Reading the interface of a minibinder, mutant by mutant

The target is a carboxypeptidase regulatory-like domain-containing protein from Planctomycetota: MPRWNLIRTAWTLAVLATLAAWVGCGSGGRETIEVQGVVTLDGQPLADAGVMFSGPEGGSPVATRTDASGAFTVRAVPGSSQVAVSKTETSGGAPPQDDGTMPADGGKVQVKALVPAKYADFRTSGLTVDVASGMEPVRLELTSK

The starting binder has 84 residues: SIKKKILKYVKKLMEKFSDKEAKKYYKKMIESMLDEYEPKSFSYAILKDEDTDEDYDPIIIKNDKVIYIFGFSEDGIKFFFLQN

Predicted starting complex, target first:
Amino acid sequence: MPRWNLIRTAWTLAVLATLAAWVGCGSGGRETIEVQGVVTLDGQPLADAGVMFSGPEGGSPVATRTDASGAFTVRAVPGSSQVAVSKTETSGGAPPQDDGTMPADGGKVQVKALVPAKYADFRTSGLTVDVASGMEPVRLELTSK
Amino acid sequence: SIKKKILKYVKKLMEKFSDKEAKKYYKKMIESMLDEYEPKSFSYAILKDEDTDEDYDPIIIKNDKVIYIFGFSEDGIKFFFLQN
């Protein structure tokens, strides 16, 4: 084969290596790890709660819900994640419009936090998980104070 | 677009943030969520924290699968995740 093919092959490998680092392979571009855990509030399992992990690079958090035993499973990016937990009750207001328009001003919805709202803010929750391969199940122990 | 309306409102609320690192962190997070999450609707809500006297200025963002509620406080954002 002419040396022209070797030059194109080297160039292609360099581009693919850059793209692989940038786009990744499989589902998500970066390696994710299955994290299992439980959430408690004052020592009791916290069912039907939202659990969110914000990875070390920031960006969109990954989210899941706890089951009846307070257990959850989520796929998170390796590294130190900030964690937020929320459980809410909603009432009142007009339903959100599904056609992309903003609802009328008389449609305000009331949202009641069923766990302390500090846990719903990644910067105030005090919840951090070091996500790593082979990690043990996580215990997120919340208090109502 | 709804995404642009949401971002404009979020930017206005975060103008009150004095902590530059918090503002940068939340802006990046919200922009990423809205890019990944295609909102179909946007509404206002009243969020009450029974443990404090303070009201939050929450917004509800919904598509076919999930509902996010963002509650803005002094230098932070509460994230409430609901499944639709």
């Amino acid at each position: 084969m002419p040396r022209w093919n070797l030059i194109r092959t080297a160039w292609t490998l360099a581009v693919l290596a850059t793209l692989a680092a940038w786009v990744g392979c499989g589902s998500g571009g970066r390696e994710t790890i299955e994290v299992q855990g439980v959430v408690t509030l004052d020592g009791q399992p916290l069912a039907d709660a939202g659990v969110m992990f914000s990875g070390p690079e920031g960006g969109s958090p990954v989210a899941t819900r706890t089951d009846a035993s307070g257990a959850f499973t989520v796929r998170a990016v390796p590294g130190s994640s900030q964690v937020a937990v929320s459980k809410t009750e909603t009432s009142g207001g007009a339903p959100p419009q599904d056609d992309g328009t903003m609802p009328a001003d008389g449609g305000k919805v009331q949202v009641k936090a069923l766990v302390p709202a500090k846990y719903a803010d990644f910067r105030t929750s005090g919840l951090t998980v070091d996500v790593a391969s082979g990690m043990e199940p996580v215990r997120l122990e919340l208090t109502s104070k | 677009s709804i995404k642009k309306k949401i971002l404009k409102y979020v930017k206005k609320l975060m103008e009150k943030f004095s902590d530059k690192e918090a503002k940068k962190y939340y802006k990046k997070m919200i922009e990423s969520m809205l890019d990944e999450y295609e909102p179909k609707s946007f509404s206002y809500a009243i969020l009450k924290d029974e443990d404090t006297d303070e009201d939050y200025d929450p917004i509800i963002i919904k598509n076919d699968k999930v509902i996010y509620i963002f509650g803005f406080s002094e230098d932070g954002i509460k994230f409430f995740f609901l499944q639709n």

The binder's second helix lies along the target's loop from E57 to P61 and against target F122 and R123. Its fifth strand meets target M52, S86 and A120, while binder residues 46 and 48 pair their backbones with the target strand carrying V109 and V111. Nothing here is measured: every structure and effect is a computed prediction. All mutations are in the binder, and each mutant is built on and compared with the running best.

In the model, do A to G at position 22 and F to M at position 79 tighten or loosen the complex? They loosen it, and the starting design stays. Without its methyl group, binder residue 22 only grazes target R123. M79 keeps the contacts with target M52 and F122 and adds P61, but binder F81 loses a backbone hydrogen bond to target R65. Either a helix weakened by glycine or the missing ring could be responsible.

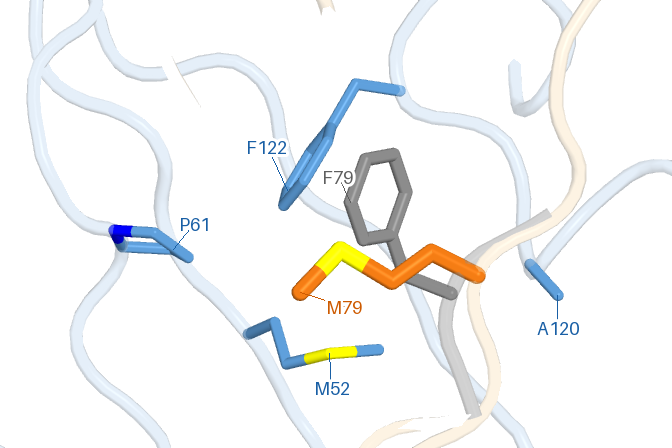
F to M at position 79 beside target M52, P61, A120 and F122, with the old side chain gray, the new one orange and the target blue. Only one of the repeated predictions is pictured each time, with dashes for its possible hydrogen bonds; the discussion ignores those that don't recur across predictions.

Do L to Y at position 47, I to Y at position 77 and F to S at position 80 leave predicted binding unchanged? No, it goes down, and they are dropped. Y47 reaches more of the target, but Y77 loses a backbone hydrogen bond to target D121. Serine is too small to cover target S86, T88 and A120 as F80 does, which plausibly adds to the loss.

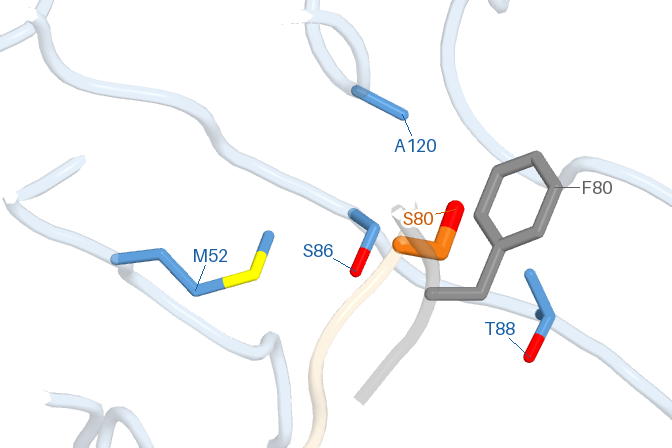
F to S at position 80, with target M52, S86, T88 and A120.

Do I to K at position 2 and M to V at position 29 tend to improve or spoil predicted binding? They improve it, and this mutant becomes the running best. K2 gives up the contact with target G100. In the second helix, V29 keeps target F122 and trades P61 for G58, which binder K28 now also touches. A shorter side chain may let the helix settle against this glycine-rich loop, though the two mutations are not tested apart.

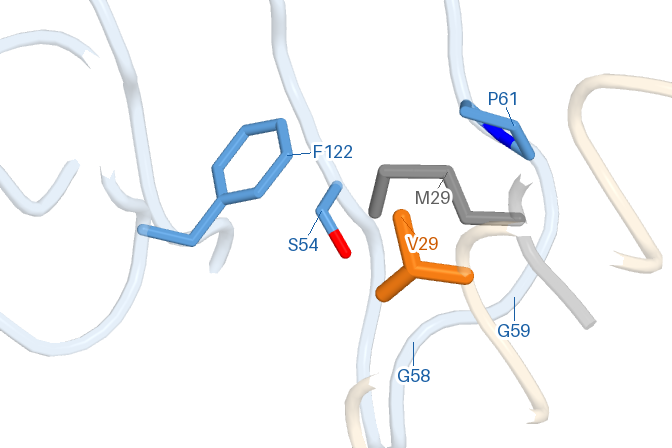
M to V at position 29, with target S54, G58, G59, P61 and F122.

Should we worry about E to D at position 21, E to M at position 36 and I to A at position 60? Yes, binding is predicted to worsen greatly, so none is kept. Binder E36 forms a salt bridge with target R30, which neutral methionine cannot replace by resting on target P61. Positions 21 and 60 have little target contact before or after. The binder also shifts and loses backbone bonds to target V111 and A113.

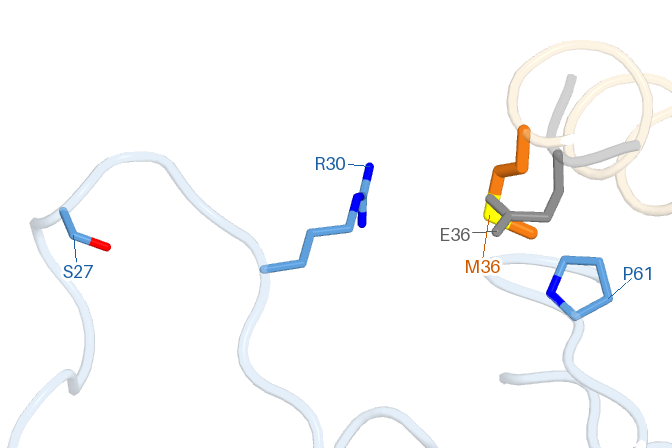
E to M at position 36, with target S27, R30 and P61.

Do Y to K at position 25, M to L at position 33 and F to V at position 79 tighten or loosen the modelled complex? They loosen it severely and are discarded. The model can no longer place the binder reliably, so only the old contacts offer clues. Binder Y25 and F79 both lie against target F122, and M33 against target P61. Removing both rings probably strips away much of that packing.

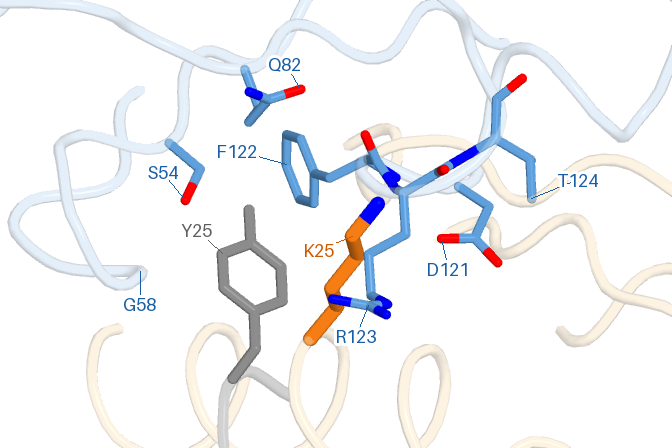
Y to K at position 25, laid onto the earlier pose, with target S54, G58, Q82, D121, F122, R123 and T124.

Is predicted binding unchanged by I to V at position 77 and F to V at position 81? No, it goes up, and both are carried forward. V77 loses its backbone bond to target D121. V81 keeps its backbone bonds to target R65 and S86 and sits against M52 and A63. Binder M33 and Y37 gain contacts with target M52 and V62, respectively, suggesting that a compact, strand-friendly valine leaves room for its neighbours.

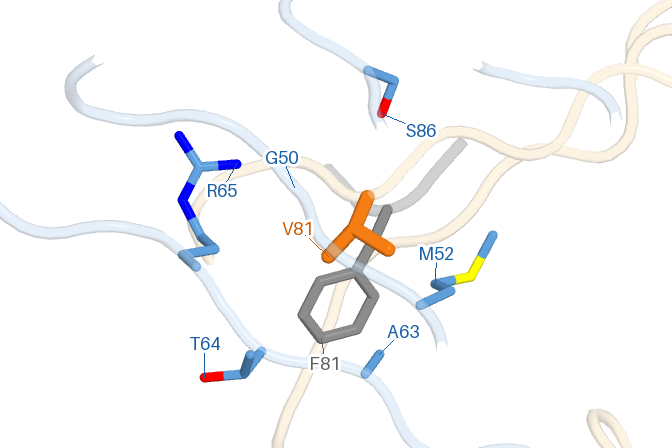
F to V at position 81, with target G50, M52, A63, T64, R65 and S86.

Would S to T at position 32, K to N at position 40 and K to Y at position 78 improve or spoil binding? They are predicted to spoil it badly, leaving no trustworthy pose, and are dropped. In the running best, binder S32 touches target P61, K40 is peripheral, and K78 lies along target A117, A120 and D121. Losing a positive charge beside that aspartate is one possible cause.

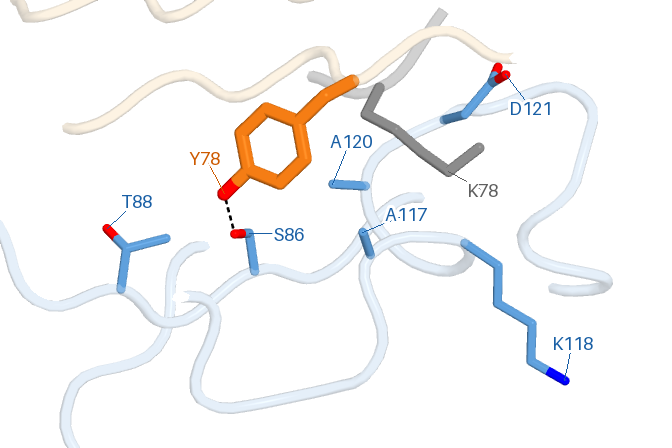
K to Y at position 78, with target S86, T88, A117, K118, A120 and D121.

Is there reason to fear S to Y at position 41 and F to L at position 79? Yes, predicted binding is far weaker, and the running best stands. Y41 finds target G100, T101 and M102, while L79 retains M52 and F122. Yet the binder moves, its Y25 leaving target E57 and G58 and its V29 leaving F122. Methionine, valine and leucine at 79 all fare poorly, hinting that the ring matters, although none is tested alone.

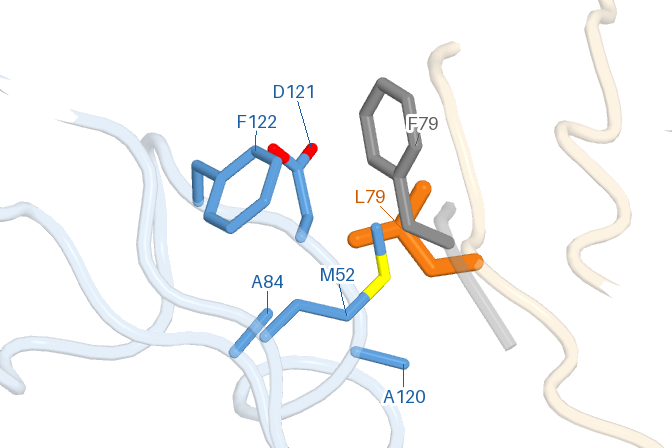
F to L at position 79, with target M52, A84, A120, D121 and F122.

In the model, is the complex tighter or looser with K to F at position 2 and L to M at position 82? It is much looser, and neither is kept. F2 loses the lysine's contact with target D98, and residue 82 still only brushes target T88 and T90. Binder Y25 and V29 both leave target G58, but the local changes do little to explain so large a drop.

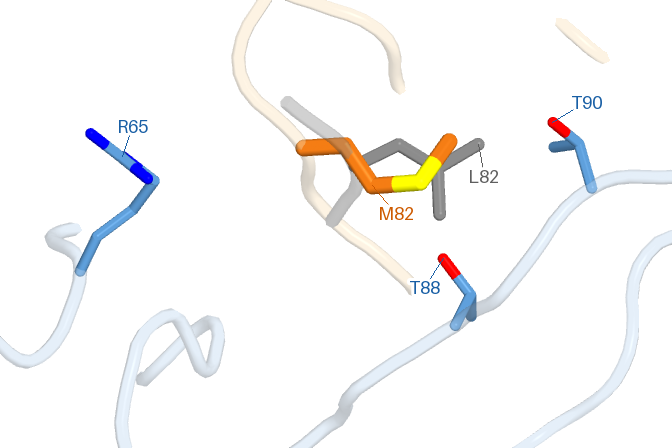
L to M at position 82, with target R65, T88 and T90.

Do S to G at position 41, I to F at position 46 and L to K at position 82 leave predicted binding as it is? No, it falls steeply, so they are set aside. K82 gains a hydrogen bond to target T90, but G41 has no lasting contact and F46 loses the backbone pairing with target V109. The binder shifts, and the new bond evidently cannot make up for what is lost.

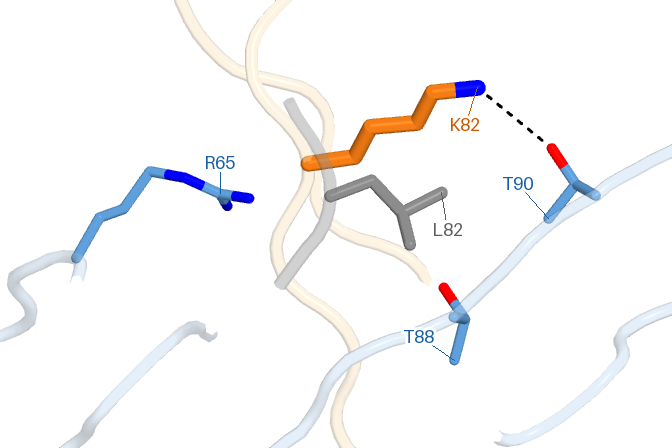
L to K at position 82, with target R65, T88 and T90.

Do I to V at position 46 and I to V at position 60 tend to help or harm predicted binding? They seem to do neither, and the running best is retained. V46 exchanges the backbone bond to target V109 for contact with K108, while V60 moves from target V109 to P96. Similar branched side chains appear tolerable here, and that backbone bond is apparently dispensable.

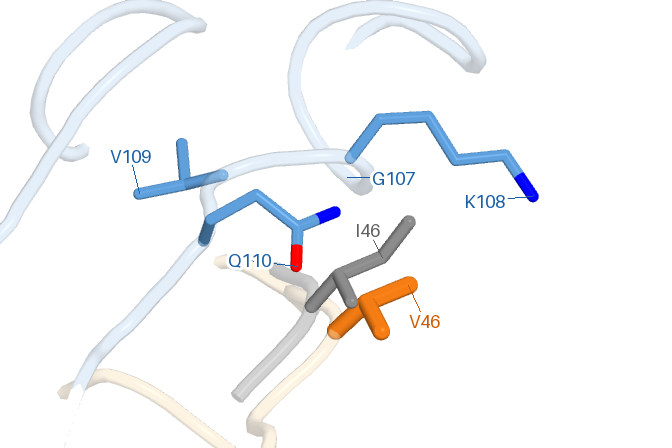
I to V at position 46, with target G107, K108, V109 and Q110.

Should K to L at position 48 and E to D at position 50 concern us? Yes, binding is predicted to suffer heavily, and both are dropped. L48 keeps the backbone pairing with target V111 and adds packing along Q110 to K112, while D50 drifts from target K112 toward P116. Meanwhile binder Y25 and V29 lose target G58. Extra contact along the strand may come at the helix's expense.

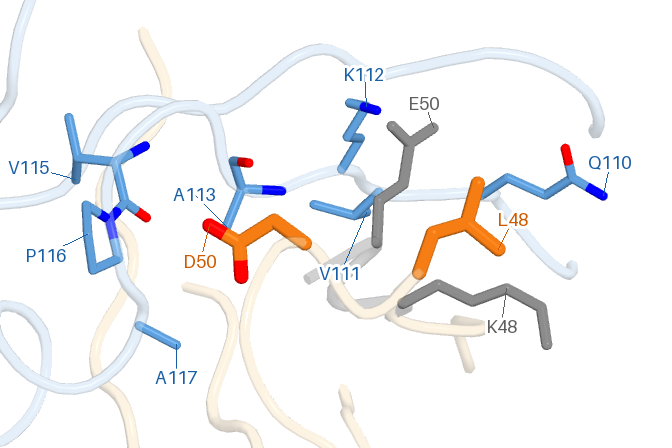
K to L at position 48 and E to D at position 50, with target Q110, V111, K112, A113, V115, P116 and A117.

Do E to Y at position 36 and F to P at position 80 tighten or loosen the computed complex? They loosen it so much that no dependable pose remains, and they are discarded. Tyrosine cannot form the salt bridge with target R30. Proline removes the ring lying on target S86 and T88 and probably distorts the fifth strand. Either could be enough.

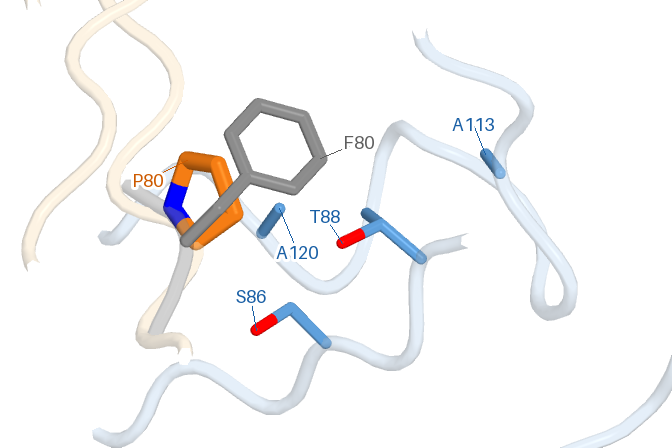
F to P at position 80, with target S86, T88, A113 and A120.

Does predicted binding stay the same with Y to W at position 37 and K to F at position 78? No, it drops sharply, and neither is adopted. W37 loses the tyrosine's packing on target V62 and A63 and its hydrogen bond to the A63 backbone. F78 keeps the lysine's neighbours but offers no charge to target D121. The clearer contact loss is at 37, though both may contribute.

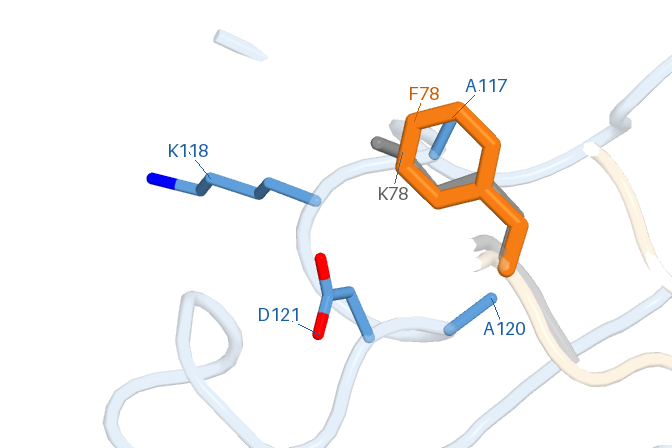
K to F at position 78, with target A117, K118, A120 and D121.

Would Y to F at position 25, V to L at position 66 and Q to A at position 83 improve or spoil binding? They are predicted to improve it, and all join the running best. F25 gives up the hydrogen bond to target S54 but keeps the ring's packing and adds P56, suggesting that the ring matters more than the hydroxyl. L66 just grazes target A63, and A83 settles against target R65. The credit cannot be divided among them.

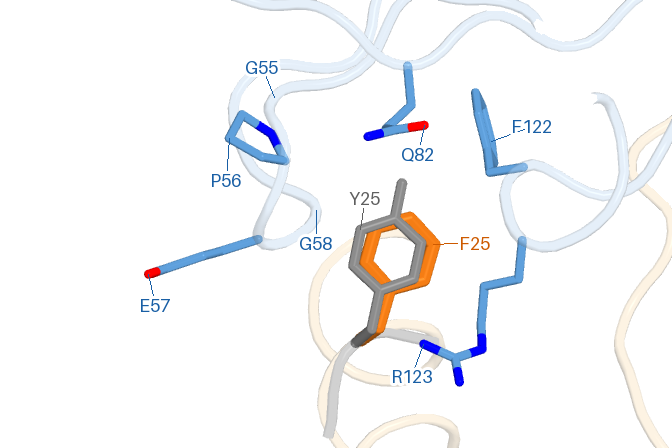
Y to F at position 25, with target G55, P56, E57, G58, Q82, F122 and R123.

Should we worry about Y to L at position 26 and I to A at position 46? Yes, predicted binding is far worse, with no convincing pose, and they are dropped. Leucine cannot reproduce the hydrogen bond from binder Y26 to target D121, or its flat face against target R123. Alanine may also support the stretch beside target V109 less well than a branched residue does.

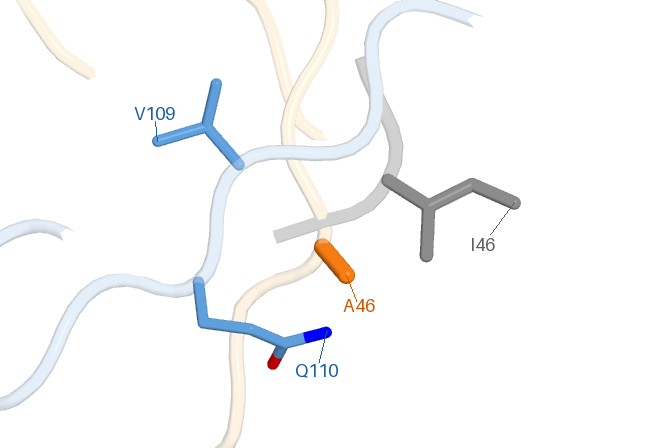
I to A at position 46, with target V109 and Q110.

In the model, do E to K at position 50 and G to P at position 76 tighten or loosen the complex? They loosen it greatly and are not kept. K50 leaves target Q110, pairs its backbone with V111 and touches K112, while P76 barely reaches target D121 and R123. The binder shifts, its V29 losing target F122 and its Y37 losing V62 and A63. Replacing a flexible glycine with proline may strain the loop before the fifth strand.

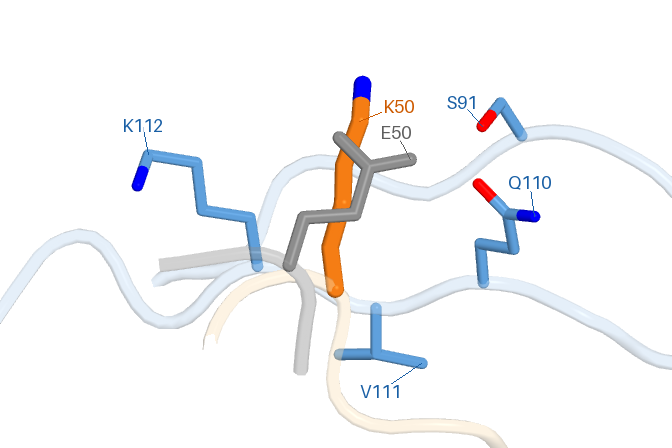
E to K at position 50, with target S91, Q110, V111 and K112.

The overall best carries K2, F25, V29, L66, V77, V81 and A83, and is predicted to bind far better than the start, with a confidently modelled interface: SKKKKILKYVKKLMEKFSDKEAKKFYKKVIESMLDEYEPKSFSYAILKDEDTDEDYDPIIIKNDKLIYIFGFSEDGVKFFVLAN

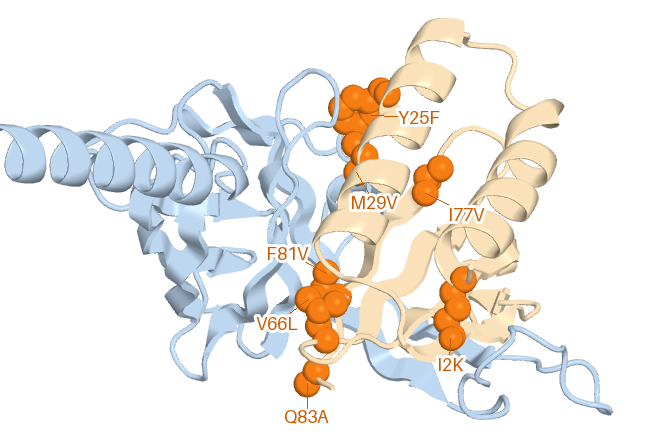
The final complex, with the target pale blue, the binder pale orange and the side chains that differ from the start as orange spheres.

What does this target want? Since mutations always come in groups, each preference is an inference. The predictions favor a helix seated against target G58 and F122, with an aromatic ring at binder position 25 and a compact valine at 29. On the fifth strand they favor phenylalanine at 79 against target M52 and F122, phenylalanine at 80 over target S86 and T88, and valine at 81 beside target A63. Along target V109 to V111, they favor a branched aliphatic residue at binder 46 and backbone pairing at 48.

Among the binder's polar residues, the predictions favor keeping Y26 and K78 beside target D121, E36 within reach of target R30, and Y37 bonded to the target A63 backbone. They disfavor aromatic residues at 78, proline in or just before the fifth strand, and new contacts elsewhere that come with the helix slipping off target G58 or F122.